# Mutating a minibinder against a Bacteroidota acyltransferase

A phenylalanine near the end of the first helix is the landmark of this site on an acyltransferase from Bacteroidota. Leucines, a valine and alanines continue the nonpolar surface, lysines and arginines border it, and a loop runs alongside. The binder, 66 residues long, presented three strands, a loop and a helix to this site. All structures and binding outcomes here were predicted, with no affinity experiments behind them.

Target sequence: MSLKSAVKQALLKFRLRGVNYRNLIDPYTYIGKFTTLKTADDRSIINFNQHVDLHNYVSLIAEDGGEITFGKRVSIGDYSTLRASRAKISIGNNTMLGQGVKLISTNHAYKDKSRLIHDQDIDTEKIGITIGADCWLGAGCVVLPGVKIADGVVVGANAVVTKDVPEYAIVVGIPAKIISYRS

Starting binder: DEDEFDFYWKGYWIQIYELKGDDDYRLIVRNDKKKVEVTLTVDDDDDIDDVVDIAFEMLEKKAKKN

Each variant was made from the best design so far, called the working design, and compared with it.

(1) Leu27→Arg and Phe56→Lys were introduced together. Leu27, on the binder's third strand, had touched target Val7, while Phe56, on its helix, had covered target Leu3, Lys4 and Val7. The variant was inferior by the score and was dropped. It could not be placed reliably on the target, so its contacts were unknown. Positive charges probably suited a nonpolar patch beside a lysine poorly, though neither mutation could be blamed alone.

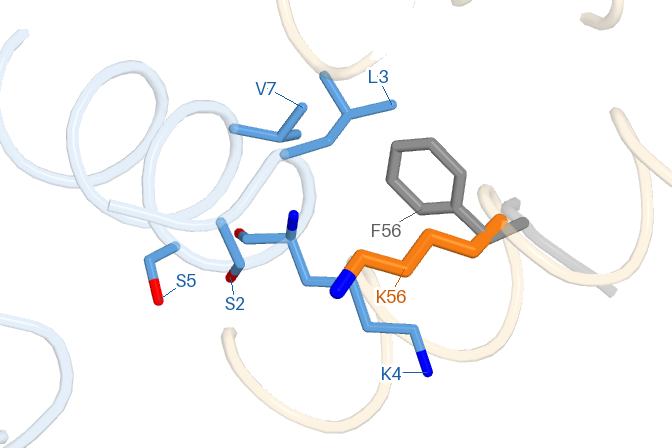
Phe56→Lys, overlaid on the earlier pose near target Leu3, Lys4 and Val7, with the old side chain gray, the new one orange and target residues blue. Only one of the repeated predictions is pictured each time, with dashes for its possible hydrogen bonds; the discussion ignores those that don't recur across predictions.

(2) Asp53→Pro replaced a binder helix residue that had formed a salt bridge with target Lys4. Predicted affinity fell, and the starting design was retained. The model again left the binding arrangement uncertain. Proline has neither a charge nor a backbone amide hydrogen, so it may have both removed the ion pair and distorted the helix.

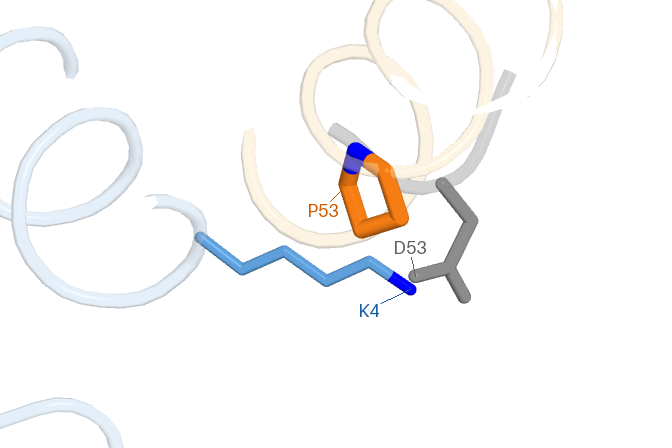
Asp53→Pro, superimposed on the earlier pose beside target Lys4.

(3) Phe5→Ile changed a residue on the binder's first strand that had rested against target Phe14. The mutation was predicted to be advantageous and entered the working design. Ile5 kept the Phe14 contact and also reached target Lys13. Branched side chains favor strands, and this one may have fitted better between the ring and the lysine's hydrocarbon stem.

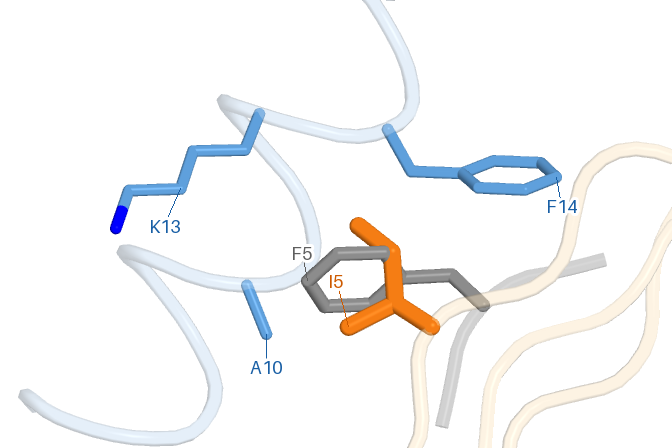
Phe5→Ile with target Ala10, Lys13 and Phe14.

(4) Lys10→Glu and Asp45→Asn altered binder loops. Lys10 had made no lasting contact with the target, whereas Asp45 had leaned on target Phe34. The pair was superior by the score, and both were carried forward. Asn45 stayed against Phe34 and added a hydrogen bond between their backbones, while Glu10 remained out of contact. A better seated loop could explain the gain, but so could reversing a charge near a basic target helix.

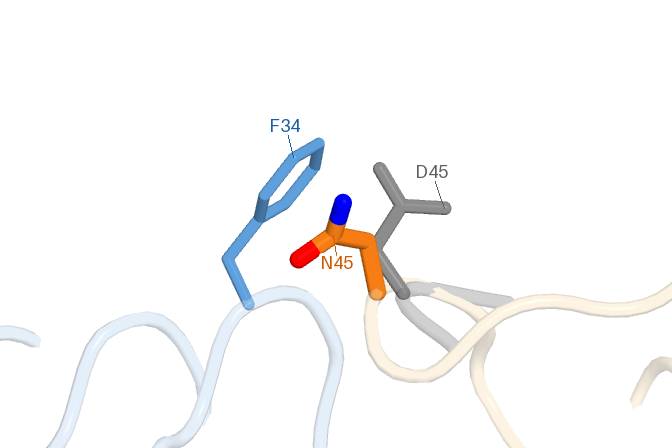
Asp45→Asn beside target Phe34.

(5) Trp9→Gln, Ile16→Val and Phe56→Met made three binder side chains smaller. Trp9 had touched target Ser2 and Leu3; Ile16 had touched Ala10, Leu11 and Phe14; and Phe56 had covered Leu3, Lys4 and Val7. Predicted affinity was essentially unchanged, so the working design stood. Val16 and Met56 kept their predecessors' partners, while Gln9 lay against target Met1 and hydrogen-bonded to its backbone. Binder Ile5 and Ile14 gained contacts, and Ile48 lost target Lys8. The surface seemed able to accommodate modest repacking, although gains and losses may have cancelled.

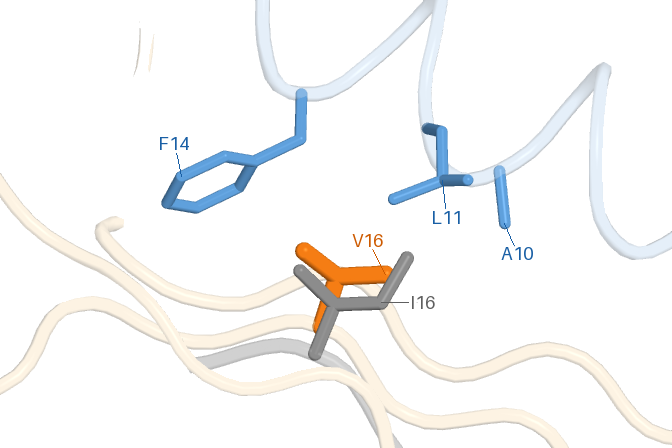
Ile16→Val with target Ala10, Leu11 and Phe14.

(6) Tyr12→Asp, Asn45→His and Ile48→Gly came next. Binder Tyr12 had touched target Leu3, Asn45 had held Phe34, and Ile48, early in the binder helix, had nestled against Leu11 and Leu12. The combination was predicted to be severely damaging and was discarded. No dependable model of the complex emerged. Glycine removes side-chain packing and tends to weaken helices, making it a plausible culprit, but the other mutations may have contributed.

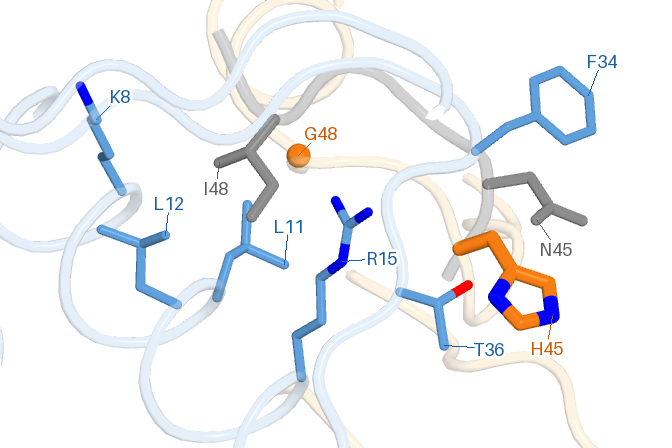
Ile48→Gly and Asn45→His, overlaid on the earlier pose near target Lys8, Leu11, Leu12, Arg15 and Phe34.

(7) Asp3→Pro was paired with Phe56→Leu. Asp3, in the binder's opening loop, had only grazed target Phe14 and Arg17, while Phe56 had lain over Leu3, Lys4 and Val7. Predicted affinity rose, and this became the working design. Pro3 had no persistent partner, and Leu56 packed against Leu3 and Lys4. Binder Ile5 now reached target Ala10, Ile14 reached Ala6 and Leu27 reached Leu11, while Phe7 and Ile16 lost Ala10 and Glu18 lost its salt bridge to Arg17. The smaller leucine may have let the surfaces settle differently, or proline may have stiffened the terminus.

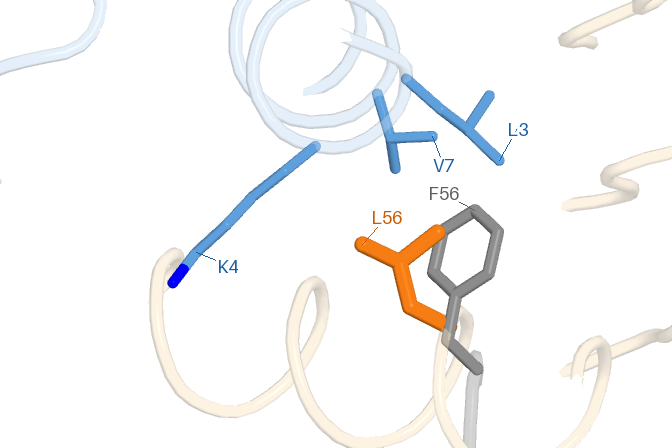
Phe56→Leu with target Leu3, Lys4 and Val7.

(8) Phe7→Leu trimmed a residue on the binder's first strand that had packed against target Ala6. The mutation was predicted to be tolerated, without enough benefit to be adopted. Leu7 merely brushed Ala6 and Ala10, suggesting that the ring had contributed little.

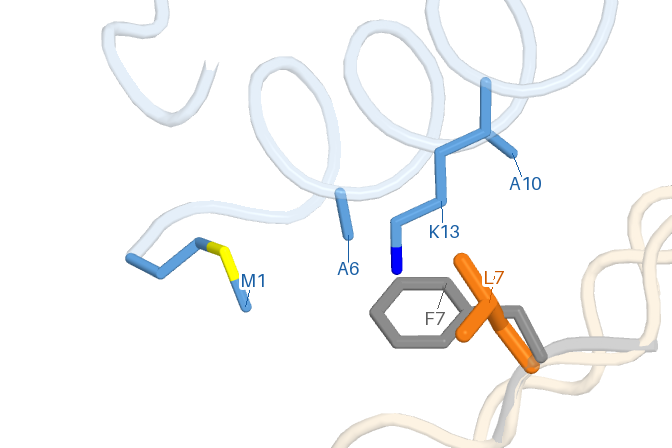
Phe7→Leu near target Met1, Ala6, Ala10 and Lys13.

(9) Tyr12→Gln and Asp44→Gln were combined. Binder Tyr12 had touched target Leu3, and loop residue Asp44 had made a backbone hydrogen bond with target Arg15 and a salt bridge with Arg17. By the score the variant was inferior, and it was set aside. Gln12 still touched Leu3, and binder Ile16 regained Ala10, but Gln44 offered only a hydrogen bond to Arg17. Losing the charge pairing and the Arg15 bond was the likelier cause, though this variant did not isolate it.

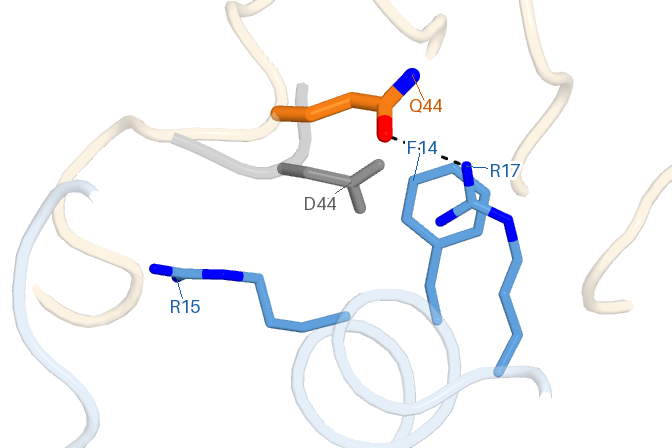
Asp44→Gln with target Phe14, Arg15 and Arg17.

(10) Tyr25→Phe removed the hydroxyl from a ring on the binder's third strand that had lain against target Phe14. Predicted affinity held about level, and tyrosine stayed. Phe25 packed against Phe14 and Arg17, so the hydroxyl appeared dispensable.

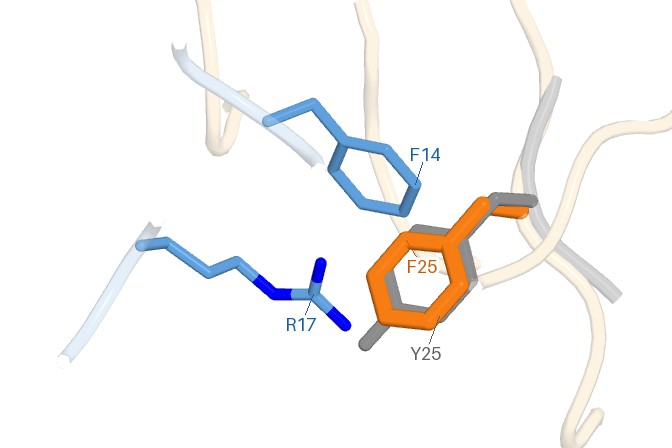
Tyr25→Phe beside target Phe14 and Arg17.

(11) Phe7→Leu returned alongside Asp46→Gln and Ile54→Glu. Binder Phe7 had touched target Ala6, loop residue Asp46 had made a backbone hydrogen bond with Arg15, and helix residue Ile54 had lacked a regular target partner. This variant proved superior by the score, and all three mutations joined the working design. Leu7 skimmed Ala6, Gln46 preserved the backbone bond, and Glu54 stayed clear of the target. These contacts did not explain the gain. Since Leu7 alone had been neutral, the other mutations probably mattered, perhaps through loop shape or charge distribution.

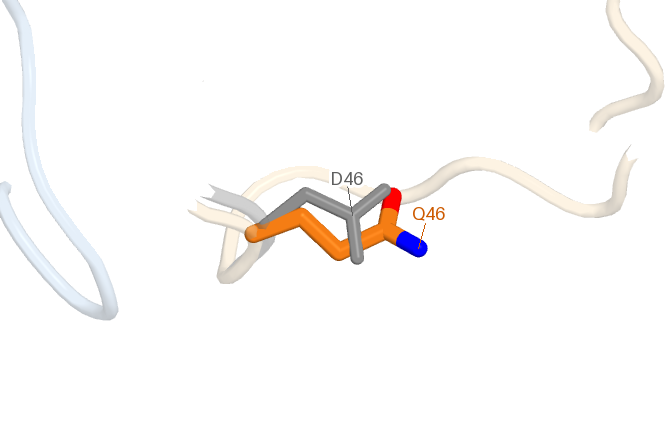
Asp46→Gln, with no target residue near enough to be drawn.

(12) Asp44→Tyr put an aromatic ring where the binder loop had bonded to target Arg15 and Arg17. Predicted affinity fell sharply, and the mutation was rejected. Tyr44 packed against target Phe14 instead, and binder Glu4 moved onto Phe14 and formed a salt bridge with Arg17. Meanwhile, Gln46 lost its bond to Arg15, and Ile48 lost the packing and backbone hydrogen bond it had by then established with target Ile31. Asp44 apparently positioned the whole loop, a role that a substitute salt bridge could not fill.

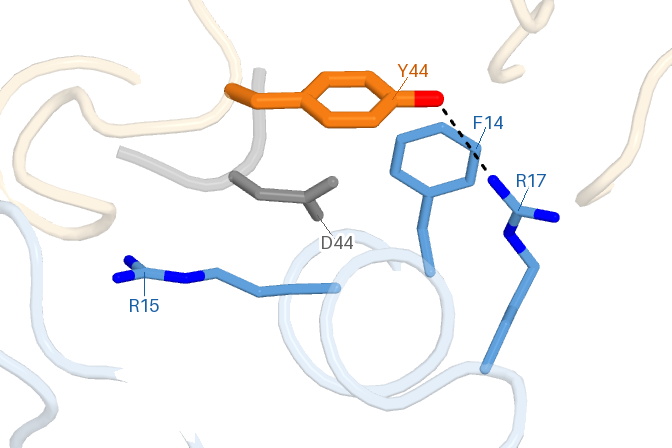
Asp44→Tyr with target Phe14, Arg15 and Arg17.

(13) Glu4→Phe and Gln46→Tyr added rings to the binder's first strand and loop. Glu4 had made only glancing contact with target Arg17, and Gln46 had made the backbone bond with Arg15. The pair was markedly inferior by the score and was not kept. Phe4 packed against Phe14 and Arg17, Tyr46 retained the backbone bond, and binder Glu18 regained its salt bridge to Arg17. However, Ile5 lost target Phe14 and Ile48 lost its hold on Ile31. Either ring may have displaced contacts worth more than those gained.

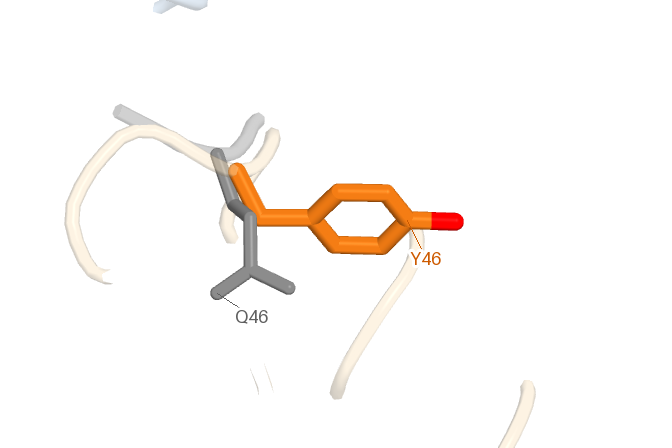
Gln46→Tyr, with no target residue within drawing range.

(14) Tyr12→Lys changed a residue on the binder's second strand that had touched target Leu3. The prediction was that it would be tolerated, and the working design did not change. Lys12 still met Leu3, presumably through its hydrocarbon stem, although binder Leu56 lost a contact with Val7. A ring seemed unnecessary here, which further implicated position 44 in variant 9.

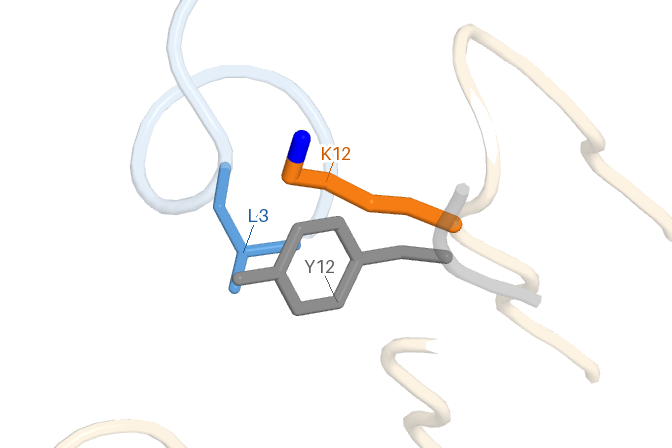
Tyr12→Lys beside target Leu3.

(15) Asp44→Tyr was tried with Gln46→Asp and Asn66→Glu. Binder Asp44 had engaged target Arg15 and Arg17, Gln46 had bonded to Arg15, and terminal Asn66 had no consistent contact. The set was predicted to be strongly damaging and was abandoned. Tyr44 again lay on Phe14, Asp46 kept the backbone bond, and Glu66 found no partner. Binder Glu4 again paired with Arg17, while Ile48 lost Ile31 and Leu56 lost Val7. The resemblance to variant 12 suggested that acids elsewhere could not replace Asp44.

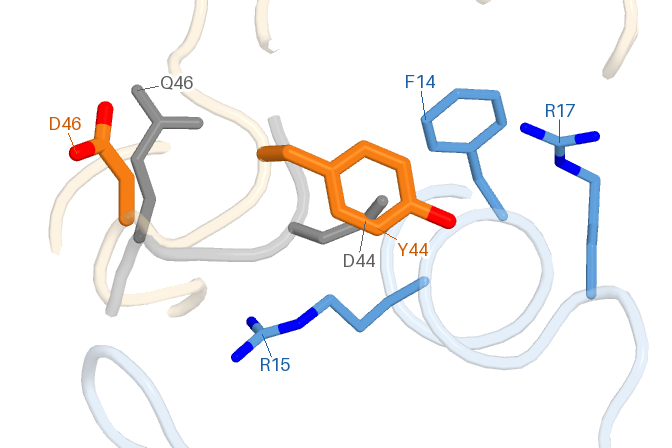
Asp44→Tyr and Gln46→Asp with target Phe14, Arg15 and Arg17.

(16) Leu7→Met accompanied Tyr25→Phe. Binder Leu7 had scarcely reached target Ala6, while Tyr25 had by then been resting on both Phe14 and Arg17. Predicted affinity hardly moved, and neither mutation was adopted. Met7 packed against Ala6 and Ala10, and Phe25 kept the tyrosine's contacts. Fuller coverage of these alanines seemed to offer little.

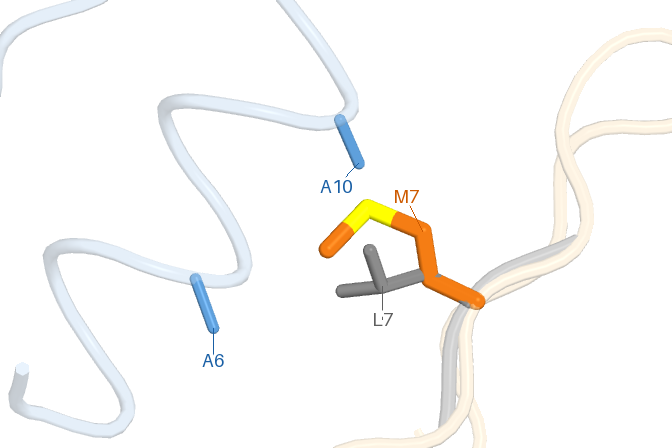
Leu7→Met with target Ala6 and Ala10.

(17) Asp47→Trp enlarged a binder loop residue that had hydrogen-bonded to target Tyr30 and packed against Tyr30 and Lys33. Predicted affinity fell steeply, so aspartate remained. Trp47 touched Tyr30, Lys33 and Asn56 but lacked the hydrogen bond. Binder Asn45 lost its backbone bond to Phe34, and Ile48 lost both its bond and its packing with Ile31. The bulky indole probably pried the two loops apart.

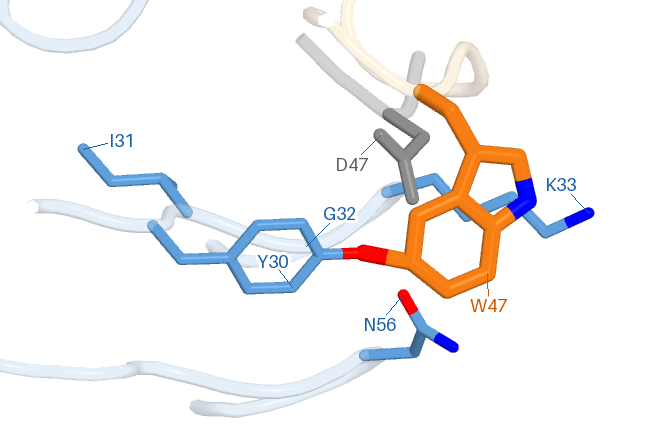
Asp47→Trp among target Tyr30, Ile31, Gly32, Lys33 and Asn56.

Variant 11 was the best design overall, far superior to the start by the score and with a confidently predicted interface. It carried Asp3→Pro, Phe5→Ile, Phe7→Leu, Lys10→Glu, Asp45→Asn, Asp46→Gln, Ile54→Glu and Phe56→Leu.

Final binder: DEPEIDLYWEGYWIQIYELKGDDDYRLIVRNDKKKVEVTLTVDDNQDIDDVVDEALEMLEKKAKKN

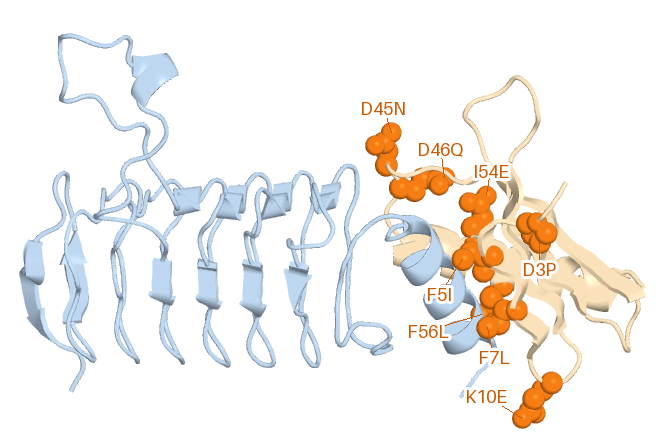
The final complex, with the target pale blue, the binder pale orange and side chains that differ from the start as orange spheres.

The predictions favored nonpolar cover for the target's first helix, from Leu3 to Phe14. Binder Ile5, Ile14, Ile16, Leu27, Val29, Ile48, Val51, Val52 and Leu56 supplied it, with Trp9 and a ring at position 25 at the edges. Isoleucine was preferred to phenylalanine at position 5, while positions 7 and 12 were more permissive. The basic border was met by acids: binder Asp44 at target Arg17, Asp49 at Lys8 and Asp53 at Lys4.

The models were especially sensitive to binder residues 44 to 48. They favored small acidic side chains at 44 and 47 and intact backbone bonds from Asn45 to target Phe34 and from Ile48 to target Ile31; every variant that lost the Ile31 contact scored far lower. They argued against new aromatic bulk in this loop and against proline within the binder helix. From combined mutations only, they also cautioned against glycine at 48 and positive charges at 27 and 56.